# Mutational analysis of a minibinder against a C1q domain

The target is a C1q domain-containing protein from Amniota.

Target sequence: VAFYAGLKNPHEGYEVLKFDDVVPNLGNNYDATSKFTCNIPGTYFFTYHVLMRGGDGTSMWADLCKNGQVRASAIAQDADQNYDYASNSVILHLDAGDEVFIKLDGGKAHGGNSNKYSTFSGFIIYSD

Starting binder sequence: QKEALIRIYELELSAKRRLIRFIERKLRKARAKAATSSKARREARSLARKRQKNREAFEFAEAELIEVRRQ

Backbone model:
């Protein structure tokens, strides 16, 4: 189980980020809802990188959520330029049916078309 | 493998604690200005929500580590 997806379109506010530029999706666990859905219970690694689009004095927060509950947060803050990243990684135990997704908690995410400026990826470390 | 996993969880918890302290620092600054700035007041409320979410994420990761150690 492994996936790697890029963010094509810009997002803002409090939206789930739709990483719809899907590259590898081994096990087909990442889908059109832009969520990773666990099939095999186990211990997983996730990482995400979101390119901020904003003006001076703005910030962007990007949360990794498991079943709607925040399990990691990342922050980008624009001091004088529009090019900054919010990124984090997390290890999570998942049961079958658990969903993992990235959600904005304020700010603006830059769209990258097929350039993979912003990415969400993960893989299983070991199964239960 | 278990020992390596425990160490990784410990590093994750340490990083989460540092993020929470960073949020708390920003929150104190926003609260200091809240009486005279509606922008700072809104920022303080937002930071308080973010602090709580990250405290809960820390507690969850801590519980996962406890479970790993018991196995």
């Amino acid at each position: 189980v492994a996936f790697y997806a890029g963010l094509k379109n810009p997002h803002e506010g409090y939206e789930v980020l739709k990483f719809d530029d899907v590259v590898p999706n081994l096990g087909n666990n990442y889908d059109a809802t832009s969520k990773f859905t666990c099939n095999i219970p186990g211990t997983y690694f996730f990482t995400y990188h979101v390119l901020m689009r904003g003006g001076d004095g703005t910030s962007m927060w990007a949360d990794l959520c498991k079943n709607g509950q925040v399990r990691a947060s990342a922050i980008a803050q624009d001091a004088d330029q529009n090019y900054d990243y919010a990124s984090n990684s997390v290890i999570l135990h998942l049961d079958a049916g658990d969903e993992v997704f990235i959600k904005l908690d304020g700010g603006k995410a830059h769209g990258g078309n097929s350039n993979k400026y912003s990415t969400f990826s993960g893989f299983i470390i070991y199964s239960d | 493998q278990k020992e390596a996993l425990i160490r990784i969880y410990e590093l994750e918890l340490s990083a989460k604690r540092r993020l929470i302290r960073f949020i708390e620092r920003k929150l104190r600054k926003a609260r200091a200005k809240a009486a005279t700035s509606s922008k700072a007041r809104r920022e303080a409320r937002s930071l308080a929500r973010k602090r709580q979410k990250n405290r809960e994420a820390f507690e969850f990761a801590e519980a996962e580590l406890i479970e790993v150690r018991r196995q």

Every structure and binding outcome described here comes from computational prediction, not from measurement.

## Glutamate in place of Lys53, asparagine in place of Glu56 and Phe60

Predicted affinity rises, and this candidate becomes the parent, the design on which further mutations are made. On the binder's second helix, Glu53 still lies against target Val70 but trades a salt bridge to Asp105 for like charge near target Asp63 and Asp105. Binder Lys50 gains a salt bridge to Asp63, which may compensate, although its hydrogen bond to the Asp105 backbone goes. Asn56 gives up marginal contacts, and Asn60 keeps target Arg71 while leaving Lys66. No single mutation can be credited.

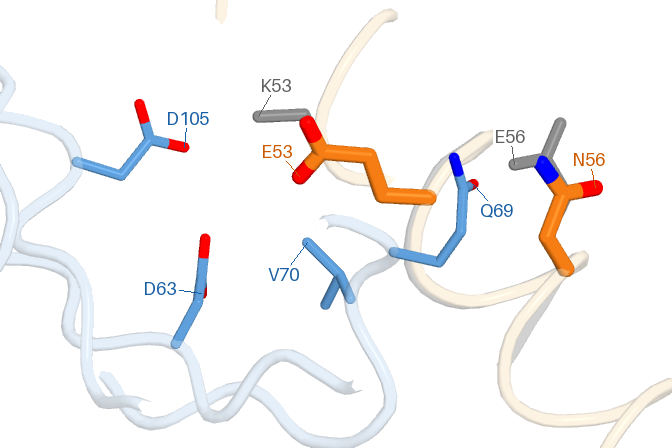
Glutamate in place of Lys53 and asparagine in place of Glu56 (old side chains gray, new orange), with target Asp63, Gln69, Val70 and Asp105 (blue). Throughout, dashed lines are the polar contacts of just the one model drawn; the discussion ignores those that don't recur across predictions.

## Alanine in place of Lys16, valine in place of Asn60

This pair is expected to reduce affinity. Alanine on the first helix removes a hydrogen bond to the backbone of target Arg71, and Val60 meets target Gln69 instead of Arg71. The binder shifts, gaining a salt bridge from its Glu12 to Arg71 but losing links to target Asp63 and Ser73, so the original residues may help hold it in position.

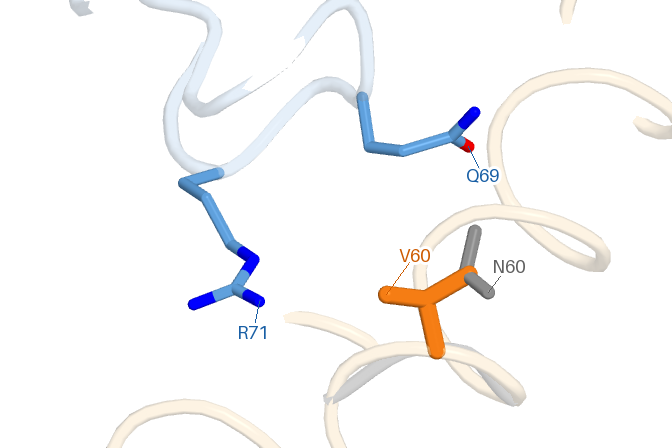
Valine in place of Asn60 near target Gln69 and Arg71, with the parent overlaid on the new pose.

## Tyrosine in place of Glu53, valine in place of Ala57

Predicted affinity falls sharply. In the parent, these second-helix positions rest against target Val70 and Arg71, respectively. Larger side chains may crowd that surface, but the candidate yields no reliable structure to confirm it.

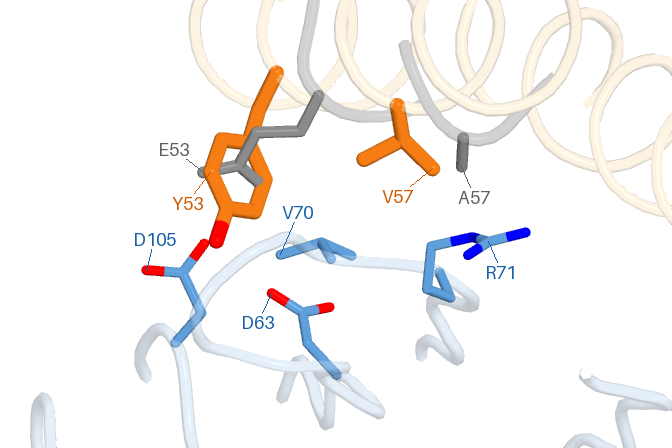
Tyrosine in place of Glu53 and valine in place of Ala57, with target Asp63, Val70, Arg71 and Asp105.

## Threonine in place of Leu19, tryptophan in place of Asn60

These mutations are predicted to be damaging. Leu19 on the first helix covers target Trp61 and Ser73, whereas the shorter, polar threonine makes no lasting contact. Trp60 lies against target Gln69 and Arg71, while binder Glu64 loses its salt bridge to Arg71 and its hydrogen bond to the target's His93 backbone. Either mutation could be responsible.

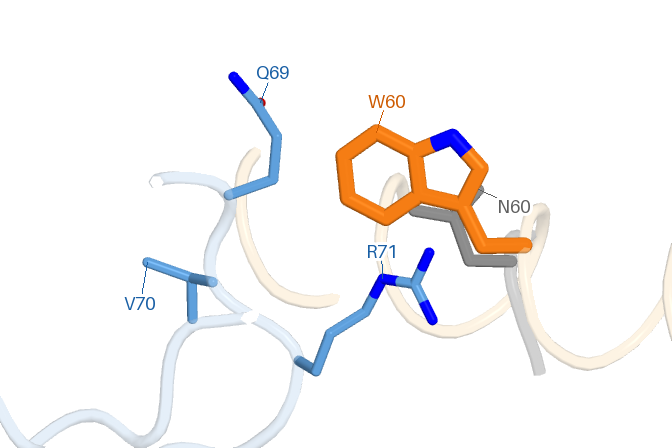
Tryptophan in place of Asn60, beside target Gln69, Val70 and Arg71.

## Glutamine in place of Glu53, leucine in place of Ala57, lysine in place of Glu64

The combination is expected to reduce affinity greatly, and the binder cannot be placed with confidence. Lysine reverses the charge that paired with target Arg71, and leucine adds bulk beside that same arginine, so repulsion and crowding are both plausible. Glutamine's contribution is unknown.

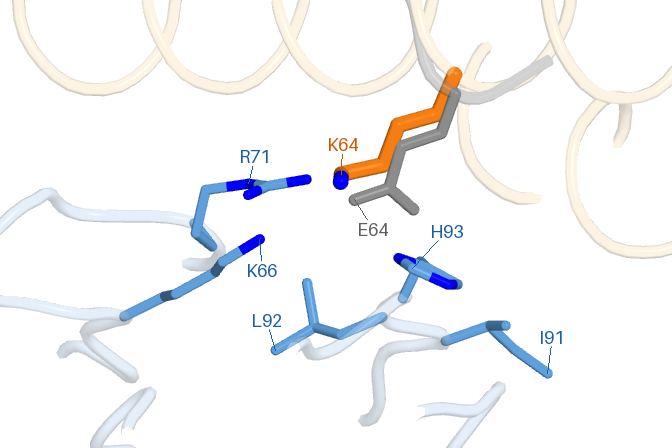
Lysine in place of Glu64, overlaid on the parent's pose near target Lys66, Arg71 and His93.

## Leucine in place of Lys26, alanine in place of Glu64

Predicted affinity falls. Leu26 on the first helix cannot keep lysine's hydrogen bond to target Gln77 and only grazes Ile75. Ala64 gives up both target Arg71 and His93. A new hydrogen bond from binder Asn60 to Arg71 apparently does not repay these losses.

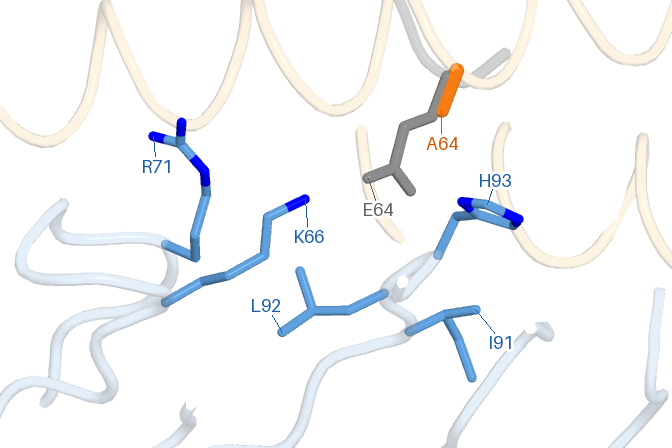
Alanine in place of Glu64, with target Arg71, Leu92 and His93.

## Arginine in place of Lys26, histidine in place of Ser46

This candidate is predicted to be advantageous and becomes the parent. Arg26 preserves the hydrogen bond to target Gln77. On the second helix, where serine had no lasting partner, His46 lies against target Trp61 and hydrogen-bonds to the side chain and backbone of target Asp105. A polar ring suits this aromatic and acidic patch and may explain the gain, although it is not tested alone.

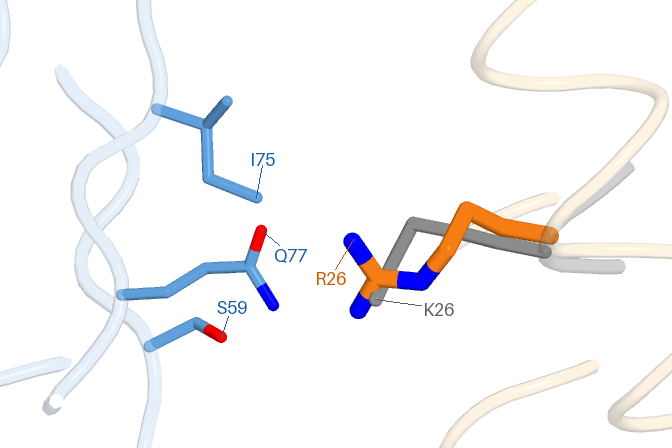
Arginine in place of Lys26, near target Ser59, Ile75 and Gln77.

## Asparagine in place of Leu47, tyrosine in place of Asn54, isoleucine in place of Asn60

Together these second-helix mutations are predicted to be severely damaging. Tyr54 presses against target Ala72 and Ser73 without asparagine's hydrogen bond to Ser73. Ile60 adds contact with target Gln69, and position 47 remains peripheral. Binder Glu53 leaves target Val70 and Glu64 loses its hydrogen bond to target His93, suggesting that the added bulk unsettles the helix.

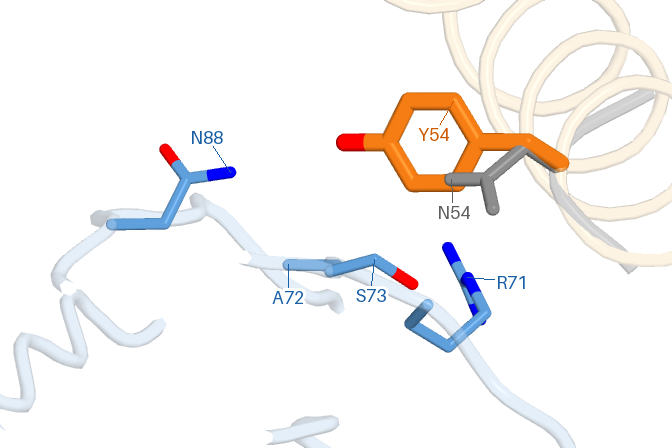
Tyrosine in place of Asn54, with target Arg71, Ala72, Ser73 and Asn88.

## Aspartate in place of Gln1, asparagine in place of Leu47

Here predicted affinity falls. The binder's terminal residue exchanges packing against target Tyr126 for a hydrogen bond from its own backbone. Asn47, like leucine, only brushes target Trp61, but neighboring His46 stops packing against that ring, a possible source of the decline.

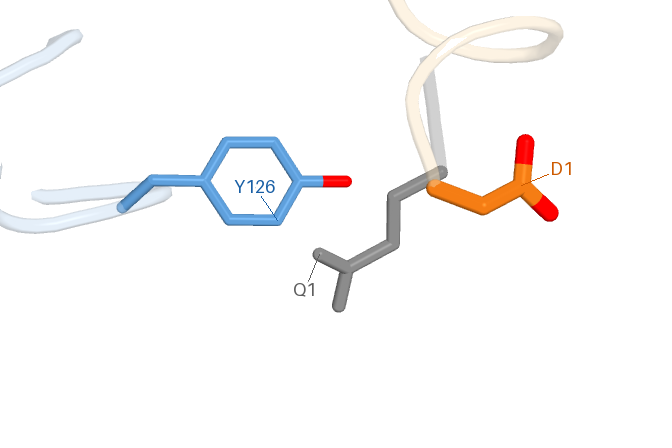
Aspartate in place of Gln1, beside target Tyr126.

## Phenylalanine in place of Tyr9, glutamate in place of Ala61

A large reduction in affinity is expected. Without the hydroxyl, residue 9 on the first helix loses most of its contact with target Ile91. Glu61 scarcely reaches target Arg71, forming no salt bridge, and binder Glu64 detaches from target His93. The hold on this target strand appears to loosen.

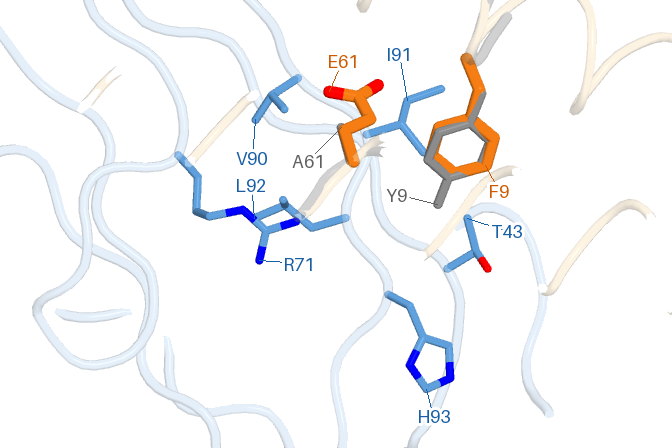
Phenylalanine in place of Tyr9 and glutamate in place of Ala61, with target Arg71, Ile91 and His93.

## Isoleucine in place of Glu12, phenylalanine in place of Asn60

The pair is predicted to be damaging. Glu12 on the first helix touches target Val90 and hydrogen-bonds to the Ile91 backbone, whereas isoleucine offers only packing against Ile91. Phe60 regains target Lys66, but binder Glu64 loses its salt bridge to target Arg71. Nonpolar contact seems a poor substitute for these polar links.

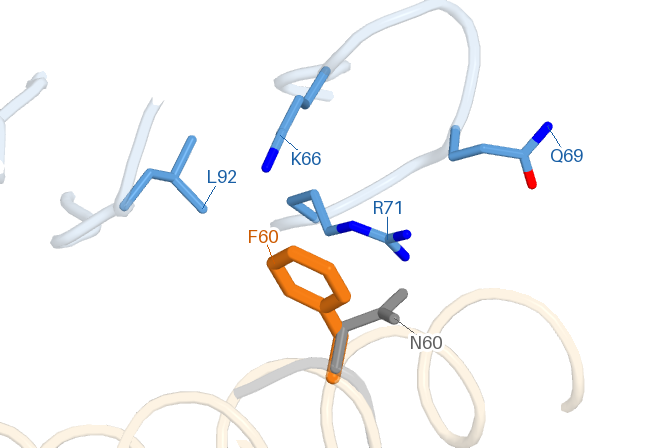
Phenylalanine in place of Asn60, with target Lys66, Gln69, Arg71 and Leu92.

## Tyrosine in place of Gln1, threonine in place of Arg26, tryptophan in place of His46

Predicted affinity falls steeply. Tyr1 maintains contact with target Tyr126, but the short Thr26 no longer reaches target Gln77. Trp46 covers target Trp61 and Asp105 without histidine's hydrogen bonds. Lost hydrogen bonding on both helices is a likely cause.

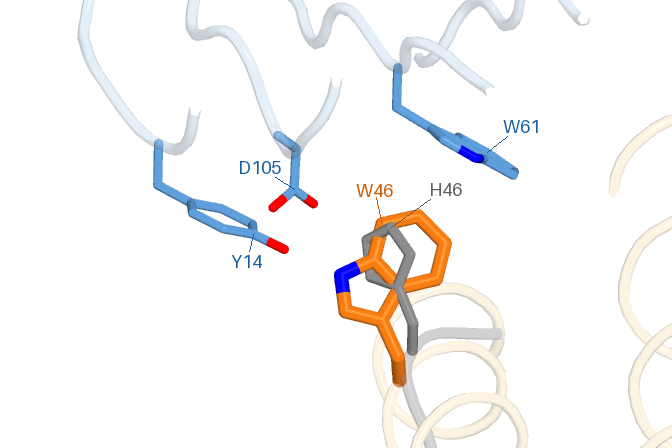
Tryptophan in place of His46, near target Tyr14, Trp61 and Asp105.

## Tyrosine in place of Phe22, leucine in place of Ile23

These first-helix mutations are expected to reduce affinity greatly. Tyr22 trades packing against target Ile75 for a hydrogen bond to target Gln77, which binder Arg26 loses. Leu23 retains target Trp61, now joined by binder Leu47. The hydroxyl may displace an existing bond while sacrificing hydrophobic contact, though leucine's different branching could also matter.

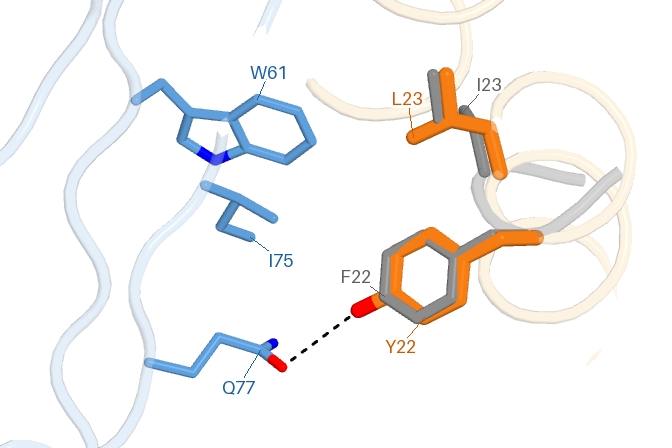
Tyrosine in place of Phe22 and leucine in place of Ile23, with target Trp61, Ile75 and Gln77.

## Serine in place of Gln1, leucine in place of Ile8

These mutations are expected to enhance affinity, and both pass into the parent. Ser1 replaces packing against target Tyr126 with a hydrogen bond from its own backbone, while Leu8 on the first helix meets target Ile91 as isoleucine did. Asp1 made the same bond in a less favorable candidate, so the contacts do not clearly explain the gain.

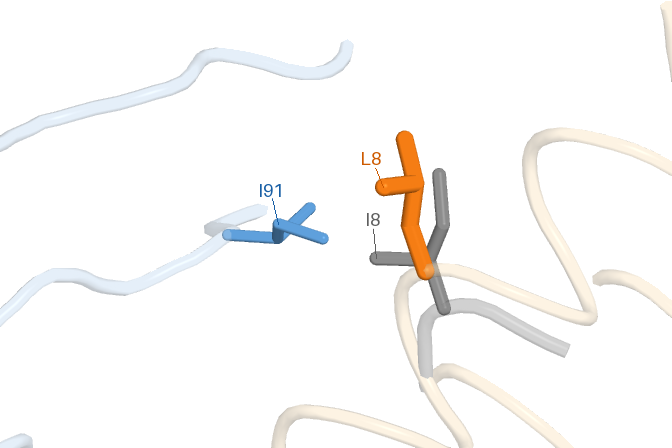
Leucine in place of Ile8, beside target Ile91.

## Histidine in place of Leu5, serine in place of Glu53, lysine in place of Glu64

This set is predicted to be highly damaging, and no dependable complex emerges. In the parent, Leu5 on the first helix touches target Tyr126 and Glu53 touches target Val70. Both contacts may suffer, and Lys64 may again repel target Arg71.

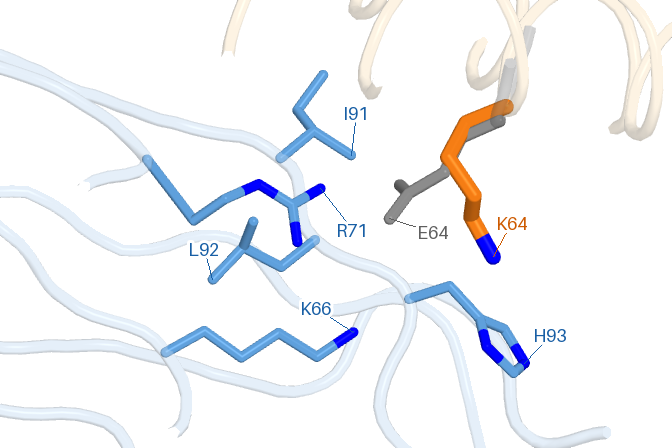
Lysine in place of Glu64, superimposed on the parent's pose beside target Arg71, Leu92 and His93.

## Aspartate in place of Glu12, glutamine in place of Lys50

Predicted affinity falls far below the parent's. Aspartate, one carbon shorter, loses the hydrogen bond to the target's Ile91 backbone. Gln50 on the second helix keeps target Trp61 and hydrogen-bonds to Asp63, Ser73 and Asp105, but cannot form lysine's salt bridges with those aspartates. Reach at position 12, charge at position 50, or both probably matter.

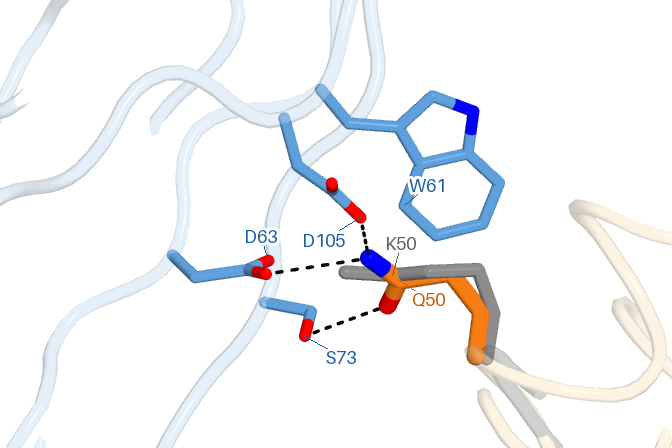
Glutamine in place of Lys50, with target Trp61, Asp63, Ser73 and Asp105.

## Lysine in place of Tyr9, isoleucine in place of Glu53

The predicted effect is strongly damaging. Lys9 keeps target Ile91 and adds a hydrogen bond to its backbone, while Ile53 keeps target Val70 and removes the like charge. Both look locally favorable, but binder Glu64 loses target Leu92 and His93, which may outweigh them.

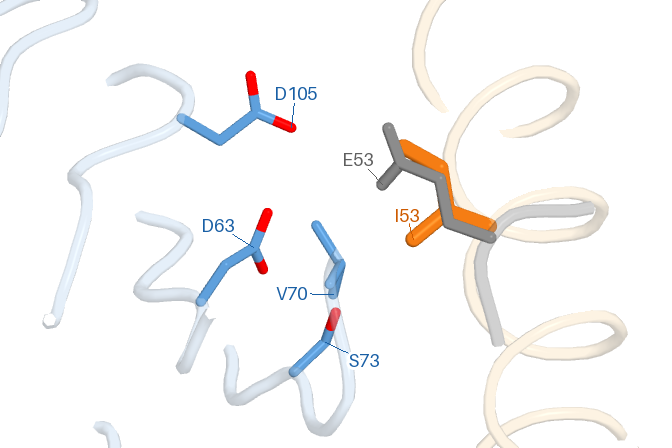
Isoleucine in place of Glu53, near target Asp63, Val70, Ser73 and Asp105.

## Proline in place of Glu12, glutamine in place of Glu53

Affinity is expected to fall. Proline loses target Val90 and Ile91 and may distort the first helix, where Leu5 and Leu8 acquire new contacts. Gln53 retains target Val70 without the like charge, yet any benefit seems insufficient, and binder Glu64 leaves target Leu92.

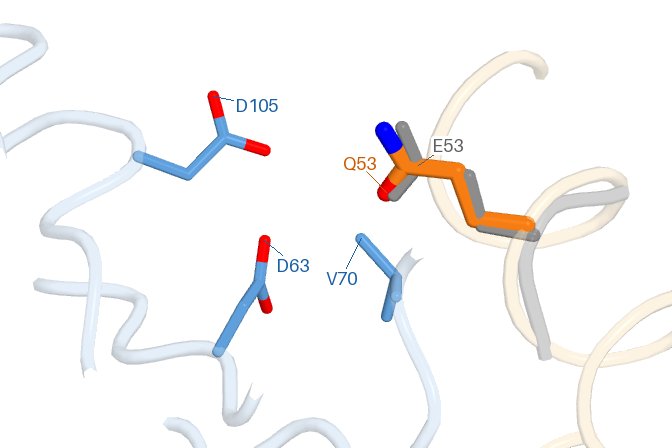
Glutamine in place of Glu53, with target Asp63, Val70 and Asp105.

## The resulting design and what the predictions favor

The best design carries Ser1, Leu8, Arg26, His46, Glu53, Asn56 and Asn60. Its interface is confidently modelled, and its predicted affinity is far above that of the starting binder.

Final binder sequence: SKEALIRLYELELSAKRRLIRFIERRLRKARAKAATSSKARREARHLARKRQENRNAFENAEAELIEVRRQ

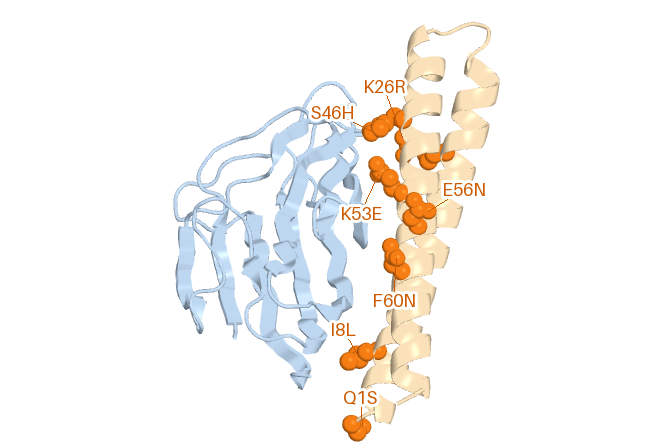
The final complex, with the target pale blue, the binder pale orange and side chains that differ from the start as orange spheres.

On the first helix, the predictions favor Leu5, Leu8 and Tyr9 against target Tyr126 and Ile91, and hydrophobic Leu19, Phe22 and Ile23 over target Ser73, Ile75 and Trp61. Long polar side chains at binder positions 12, 16 and 26 supply hydrogen bonds to the target's Ile91 backbone, Arg71 backbone and Gln77.

On the second helix, they favor histidine at 46 and positive charge at 49 and 50, facing the target patch of Trp61, Asp63 and Asp105. They also favor Asn54 at target Ser73, compact Ala57 and Asn60 beside target Arg71, and Glu64 linking Arg71 with the target's His93 backbone.

The predictions disfavor removing or reversing the charge at binder position 64, adding bulk at 54 or 57, placing hydrophobic residues at 60, and trading established hydrogen bonds for packing. No candidate that replaces Glu53 improves on its parent, despite that residue's apparent charge conflict. Because every candidate combines mutations, these preferences for individual positions remain inferences.